# Minibinder interface with ribosomal large subunit pseudouridine synthase B

The target is ribosomal large subunit pseudouridine synthase B from Pseudomonadota.

Target sequence: MGKTPRIWPGRSKPEFRGRNAASTSTARGSASVDPKHYPSEKLQKVLAEVGLGSRRLLEGWIEAGRVTVNGVKAKLGARVGVTDKIRVDGREIFRSLPGAERVRVLRYHKPVGEICSRADPEGRSSVFDRLPDISRGRWIAIGRLDINTCGLLLFTNRGELANRLMHPSSGMEREYAVRVLAWDSKTDTARPGRNIIGERDNRVAPDVMERLRRGIRLKDGIARFENIVDVGGQGRNHWYHVTIKEGKTHEVRRLWEAVGLRVSRLIRVRYGPIRLQRELHPGHWEELSAKETEGLARSVGLGELVDSAPPRSQRPRATGYGRRSAAGHPMQGRNSRKERR

Starting binder sequence: MRYFRNRRYFGDGGYRRFLMFLPLFWDLVDELSGEGFDAIERLRRSREARDRLKRLFMRRGRELLEDDSDSDDDEEDERYIRRMLSSYLDFIR

Predicted starting complex, target first:
């Protein structure tokens, strides 16, 4: 019963992962709370959210006169505002206020086959299914990746941050690893000419690369890659990293298609200052450090969200499949200068 | 094996290696189960394909790290490849 429901009045059933670990939570000592923006709530709901007991138990405490509000015995059905002082057996109860929680951000390695919405009439897996429980609020996806795209997807508990990051004016860079293929006459109706891809090395021709960098008119405007880096490949497979500054629908795929190439795999590896972290594999998540979160918020002009947050949480950074193990071995230089490089 | 073009762009060795194994994994998945949206699901249904994935991942992973100028400890490289493989197998299951 000490479970904390979602924070909205009287409507939803509690999420059972949502045990309120913050039973030791304290109200901020800030004068920044404006009562006009936070409606009153039922007293037993507030006490349950703090983790003191079941609604039935707490109703009994209230009926027994063990609970006071501003020094006056509370009655069953009483409502309390955010500035009211609540005591149980003479001890003051500190509550979490809306907007008091620190900004949190997750990086998630979205696998192919997951959709970016919470509901799917066809029962397909959602990116939300694997995320950790959250005691207050909900995870908000920052942008979307289509079902056939994998890689970095960010989530936050703060809608203001999500909105700012997604806004086109932020100019947030997105970097992708992309595998491109030449058309094959056996499987395709059109075949790129020899001046699009080299037959020996399967590399996109320099003049085609220049067009992609300079810009190509698409249906919704001129689009271009800010950067293209050759990764290499094997056989017919060849990979590039590309960067764009906008999130228009299927833009990376449409750019390659405009020059006669097919994208066979697409992996987002960076969103602004946030990279797909070392050893974060498909289907796994990792919460950003405080430093990373601060950097992300400042990059879109929201430094105040992290400057005015409550005292720093003592909790360690968490991952979705256990403790993150130490990264791979540091470089050993004794025989690593291979000529095949 | 030519996956390490422009390695200077990708930064330090740990992150660079992680980024290299992403193309390797997907190339192997598609080689063994065919391209497409449902390649992972096809791989899930074939124990033979998954066993071949394990062997090929280990072999090509070793080849990949032999081309990396930062690699000079075969035992540590083997442990790294096994850790990467284990994580990808968990995703496939």
């Amino acid at each position: 019963m000490g479970k904390t429901p979602r924070i909205w009045p009287g409507r939803s059933k509690p999420e059972f992962r949502g045990r309120n670990a913050a039973s030791t939570s304290t109200a901020r000592g800030s004068a920044s709370v404006d009562p006009k923006h936070y409606p009153s709530e039922k007293l037993q709901k507030v006490l349950a959210e703090v983790g003191l007991g079941s609604r039935r138990l707490l109703e009994g405490w209230i009926e027994a006169g063990r609970v006071t509000v501003n020094g006056v015995k509370a009655k069953l059905g009483a409502r309390v505002g955010v500035t009211d002082k609540i005591r149980v057996d003479g001890r003051e109860i500190f509550r979490s206020l809306p907007g008091a929680e620190r900004v949190r951000v997750l990086r998630y390695h979205k696998p192919v086959g997951e959709i970016c919405s919470r509901a799917d009439p066809e029962g397909r897996s959602s990116v939300f299914d694997r995320l950790p429980d959250i005691s207050r609020g909900r995870w908000i996806a920052i942008g979307r990746l289509d079902i056939n795209t994998c890689g970095l997807l960010l989530f936050t508990n703060r809608g203001e941050l999500a909105n700012r990051l997604m806004h086109p004016s932020s100019g947030m860079e997105r970097e992708y690893a992309v595998r491109v293929l030449a058309w094959d006459s056996k499987t395709d109706t059109a075949r790129p000419g020899r001046n699009i891809i080299g037959e020996r090395d399967n590399r996109v021709a320099p003049d085609v690369m220049e067009r992609l960098r300079r810009g190509i008119r698409l249906k919704d405007g001129i689009a271009r890659f800010e950067n293209i880096v050759d990764v290499g490949g094997q056989g017919r497979n060849h990979w590039y990293h590309v960067t764009i500054k906008e999130g228009k629908t299927h833009e990376v795929r449409r750019l390659w298609e405009a020059v006669g190439l097919r994208v066979s795999r697409l992996i987002r590896v960076r969103y602004g200052p946030i990279r797909l972290q070392r050893e974060l594999h498909p289907g796994h998540w990792e919460e950003l450090s405080a430093k990373e979160t601060e950097g992300l918020a400042r990059s879109v002009g929201l430094g105040e969200l992290v400057d005015s947050a409550p005292p720093r949480s003592q909790r360690p950074r968490a991952t979705g499949y256990g403790r993150r193990s130490a990264a791979g071995h540091p470089m050993q230089g004794r025989n690593s200068r291979k000529e095949r490089r | 094996m030519r996956y390490f073009r422009n390695r200077r762009y990708f930064g330090d060795g740990g992150y660079r290696r992680f980024l290299m194994f992403l193309p390797l994994f997907w190339d192997l998945v598609d080689e063994l189960s065919g391209e497409g949206f449902d390649a992972i699901e096809r791989l899930r249904r074939s124990r033979e394909a998954r066993d071949r994935l394990k062997r090929l991942f280990m072999r090509r992973g070793r080849e990949l790290l032999e081309d990396d100028s930062d690699s000079d400890d075969d035992e540590e490289d083997e442990r790294y490849i096994r850790r990467m493989l284990s994580s990808y197998l968990d995703f496939i299951r």

All structures here are predictions, and every binding outcome is inferred from them rather than measured.

## Helix 1 and the target's strands

Design 1 makes the substitution P23->F in binder helix 1, and the modelled interface deteriorates sharply. Proline rests against target W239, while the larger ring also reaches A177 and I267. However, the binder shifts, separating its F10 from target V229 and its F18 from target E279 and L280. These losses may outweigh the local gain. The starting binder remains the parent, the best design so far.

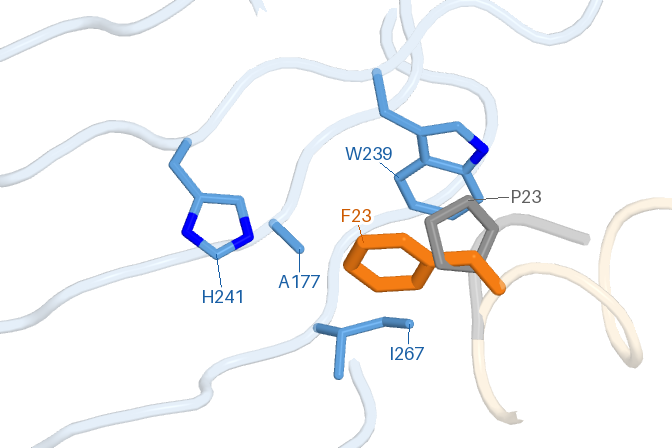
P23->F beside target A177, W239, H241 and I267, with the old side chain gray, the new one orange and target residues blue. Here and below, any dashes link polar atoms that lie close in one sampled model; the text goes by what most predictions agree on, which may be fewer bonds.

## The binder's two ends

Design 2 combines R5->L and F91->L, leaving predicted stability about the same. In the N-terminal loop, leucine removes a positive charge near target R203 but loses a backbone hydrogen bond to V231, the only target residue it still touches. In helix 4, L91 keeps target P282 and loses P111, while binder D90 gains contacts with target H284 and Y321. Gains and losses may cancel, and neither substitution is kept.

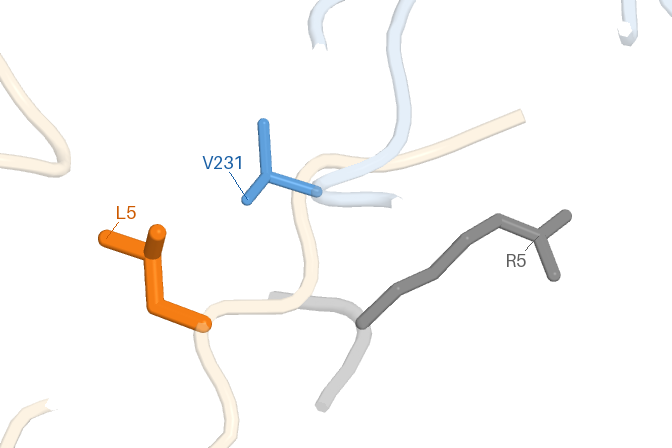
R5->L near target V231, with the old binder superimposed on the new pose.

## Helices 1 and 3

Design 3 pairs P23->F with E66->R and is predicted to stabilize the complex. In a shifted pose, F23 lies against target A177, V231, W239 and I267, a hydrophobic patch suited to an aromatic ring. Binder L22 gains target H109, although binder Y9, L19 and W26 each give up some packing.

Position 66, in helix 3, has no steady target contact with either side chain. Since P23->F alone fares poorly, the gain appears to depend on the pairing, for reasons the contacts do not reveal. Both substitutions pass into the new parent.

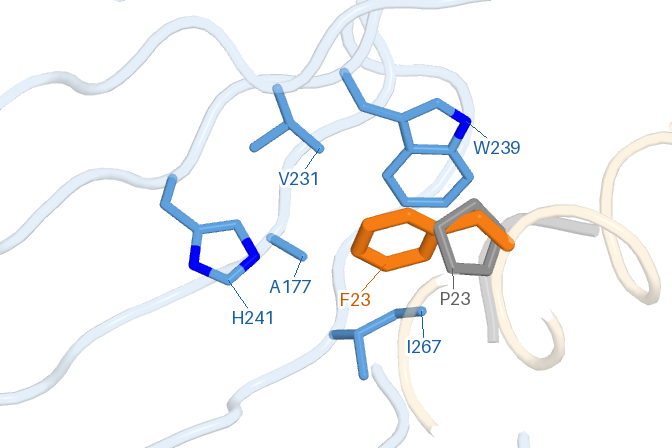
P23->F among target A177, V231, W239, H241 and I267.

## Helix 4 near target H281

With Y80->L and S87->Y in design 4, the modelled interface is essentially unchanged. Binder Y80 only grazes target E279, and leucine has no lasting contact. Y87 still leans on target H281 but lacks the serine's hydrogen bond, suggesting that this bond is dispensable here. The parent stays.

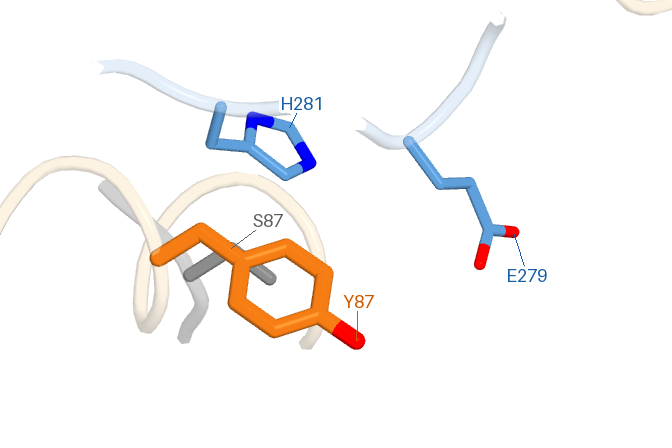
S87->Y with target E279 and H281.

## The loops flanking helix 1

Design 5, F10->Y, is predicted to destabilize the complex severely. The parent's F10 sits against target V231 and H241, whereas the variant cannot be placed with confidence. The only addition is a hydroxyl, so this spot may lack the room or the hydrogen-bond partner for it. F10 is retained.

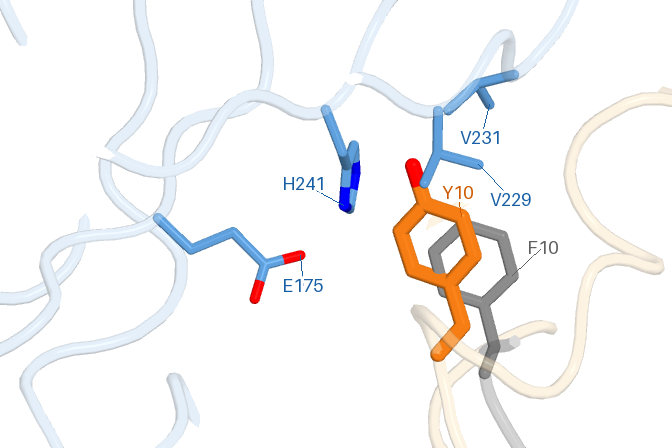
F10->Y, overlaid on the parent's pose, near target E175, V229, V231 and H241.

Design 6 introduces E35->D in the loop after helix 1, and the modelled interface improves. Glutamate forms a salt bridge with target R179; aspartate instead pairs with R262 and touches S264. The pose adjusts, and binder W26 regains target W239. The shorter acid may fit this basic patch better, particularly as binder D27 and D30 already engage R179. This design becomes the parent.

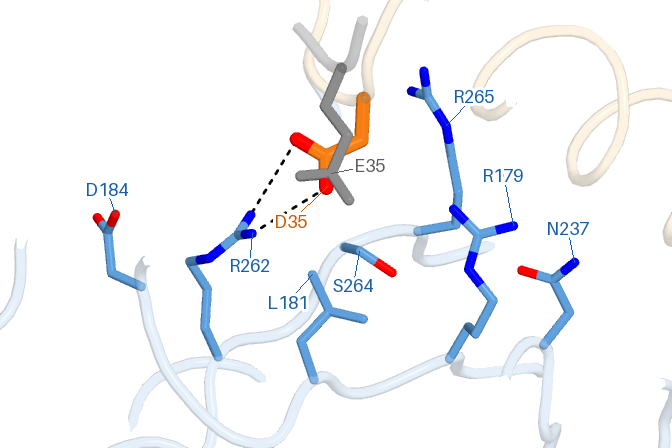
E35->D with nearby target residues including R179, R262, S264 and R265.

## Helices 1 and 4 around target H109 and H281

For design 7, L22->T with S87->Y, the modelled interface deteriorates. Binder L22 nestles against target H109 and I267, but the smaller, more polar threonine only brushes I267. Y87 keeps target H281 and adds H284 as the pose moves. Lost packing at position 22 is a plausible cause, though this design cannot separate the substitutions. Both are dropped.

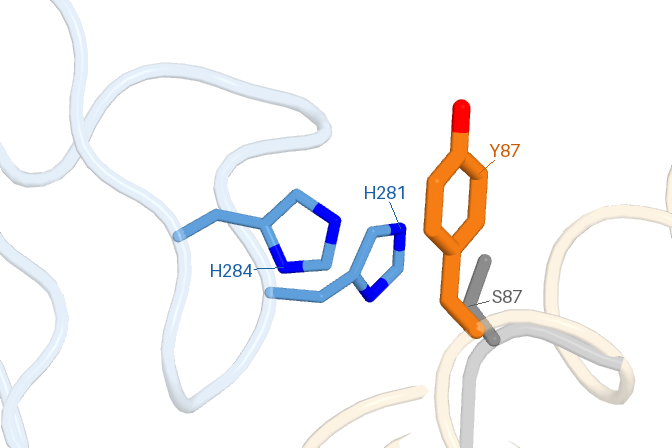
S87->Y beside target H281 and H284.

## Around the target's arginines and G233

Design 8 carries D12->P and D30->F, which together are predicted to destabilize the complex greatly. In the parent, binder D12 forms a salt bridge with target R275, and D30 pairs with R179 and R265. Both acids are now gone, and no reliable pose emerges. Either loss could matter, as could proline's restriction of the loop. The parent is unchanged.

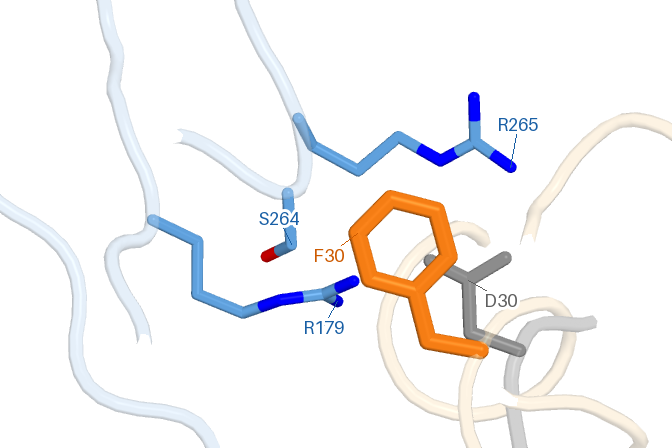
D30->F, overlaid on the parent's pose, near target R179, S264 and R265.

In design 9, R2->L and A39->E, the modelled interface deteriorates drastically, leaving the binder's position uncertain. The parent's R2 hydrogen-bonds to target G233 through its backbone, which leucine could also do. Binder A39, in helix 2, only just reaches target R265. These contacts do not explain the result, and neither substitution is carried forward.

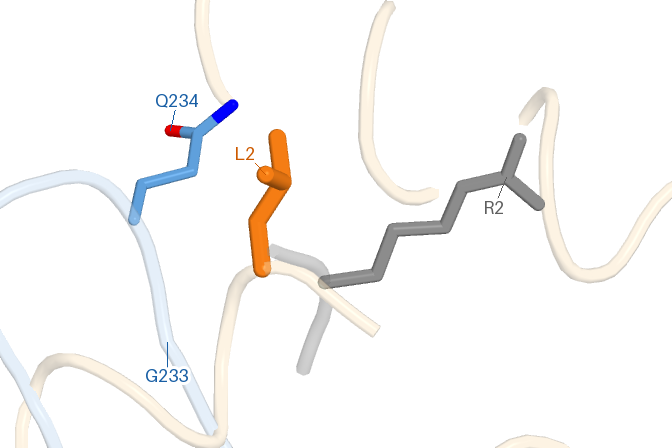
R2->L, overlaid on the parent's pose, near target G233 and Q234.

Design 10 joins L19->P to D30->E, and a large destabilization is predicted, with no dependable pose. Binder L19 has only light contact with target H241 and V269, but a proline there could distort helix 1. E30 keeps the charge that pairs with target R179 and R265, although its extra length may spoil the geometry. Their separate effects are unknown, and the parent stands.

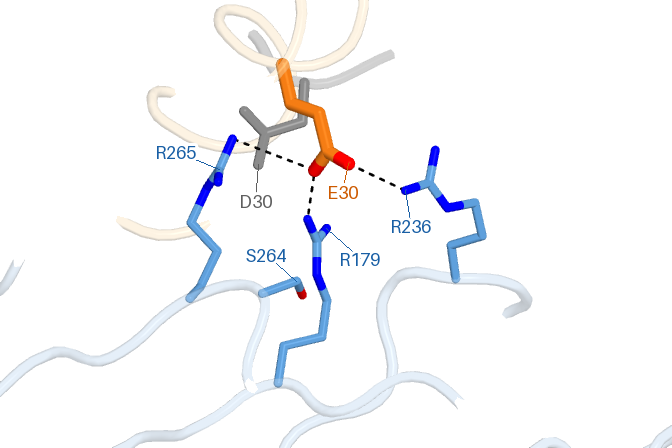
D30->E with target R179, R236, S264 and R265.

## Target E279 and H109

R83->L, in design 11, is predicted to destabilize the complex. The arginine on binder helix 4 forms a salt bridge with target E279, whereas leucine finds no steady partner and the pose shifts. Losing that charge pair is the likely cost, so R83 stays.

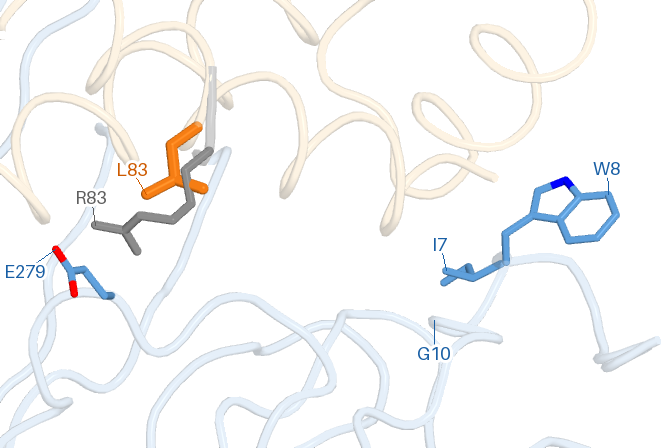
R83->L with target E279, I7, W8 and G10.

The substitution in design 12 is L22->E, and the modelled interface deteriorates. Glutamate hydrogen-bonds to target H109, but leucine's packing against H109 and I267 disappears as the binder moves. Together with design 7, this suggests that the site prefers hydrophobic bulk to a polar group. L22 is kept.

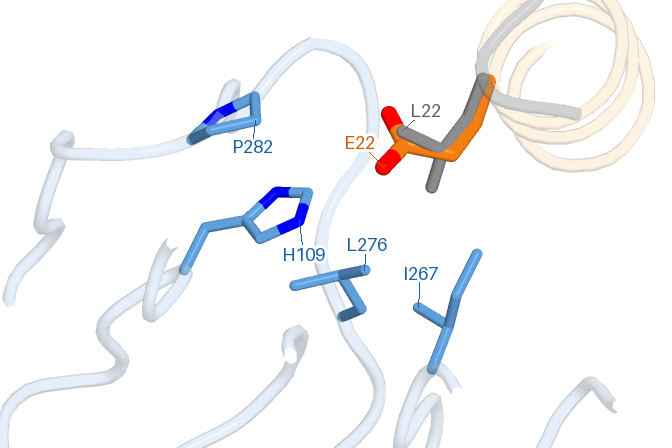
L22->E among target H109, I267, L276 and P282.

## The binder's acidic loop and the start of helix 4

Design 13 makes S69->L and is predicted to destabilize the complex substantially. Neither side chain holds a contact with the target, yet the pose changes and binder D12 loses its salt bridge with target R275. The effect seems indirect, and local contacts do not account for it. The parent keeps its serine.

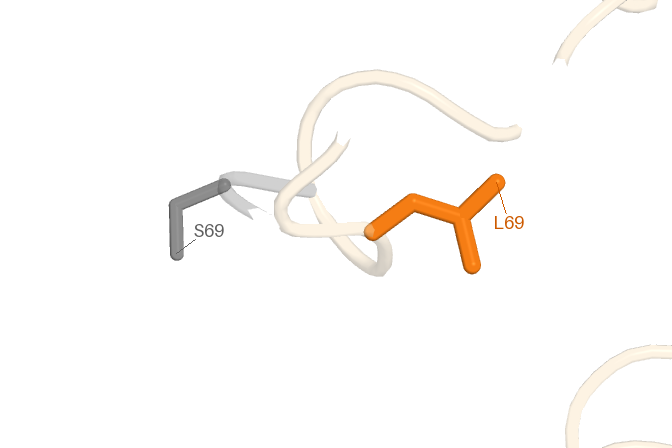
S69->L, with the old binder superimposed on the new pose and no target residue close enough to draw.

Design 14, E76->D in helix 4, neither improves nor worsens the modelled interface appreciably. Neither acid touches the target consistently, which fits a tolerant position. The pose shifts and binder D30 adds packing against target R265, without clear benefit. The substitution is not adopted.

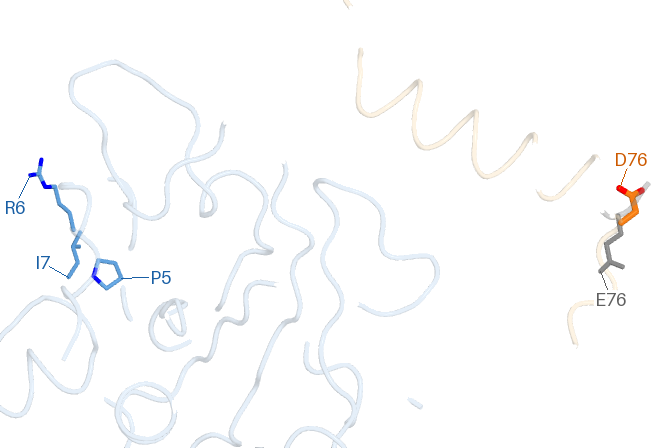
E76->D with target P5, R6 and I7.

## The whole interface

The best overall is design 6, carrying P23->F, E35->D and E66->R. Its interface is confidently modelled, and it is predicted to be far more stable in complex than the starting binder.

Final binder sequence: MRYFRNRRYFGDGGYRRFLMFLFLFWDLVDELSGDGFDAIERLRRSREARDRLKRLFMRRGRELLRDDSDSDDDEEDERYIRRMLSSYLDFIR

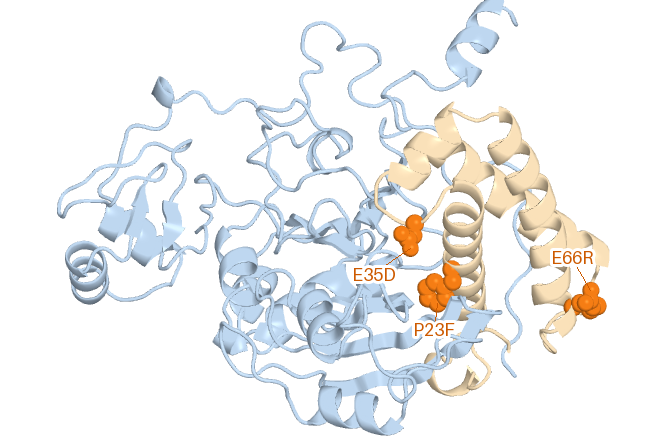
The final complex, with the target pale blue, the binder pale orange and the side chains changed from the start as orange spheres.

The predictions favor a hydrophobic face on binder helix 1. L22 covers target H109 and I267, and F23 covers A177, W239 and I267, though F23 helps only in the design that also introduces R66. Binder F18 and W26, never varied, extend this face, and F10 suits target V231 and H241 without an added hydroxyl.

Around that face, the models favor complementary charges: binder D12 for target R275, D27 and D30 for the R179/R265 patch, a short acid at 35 for R262, and R83 for E279. The evidence is most direct for positions 35 and 83.

The predictions argue against polar side chains at binder position 22, tyrosine at 10, and leucine at 83 or 69. Prolines at 12 or 19, replacements of D30, and R2->L with A39->E also call for caution, although these appear only in paired substitutions.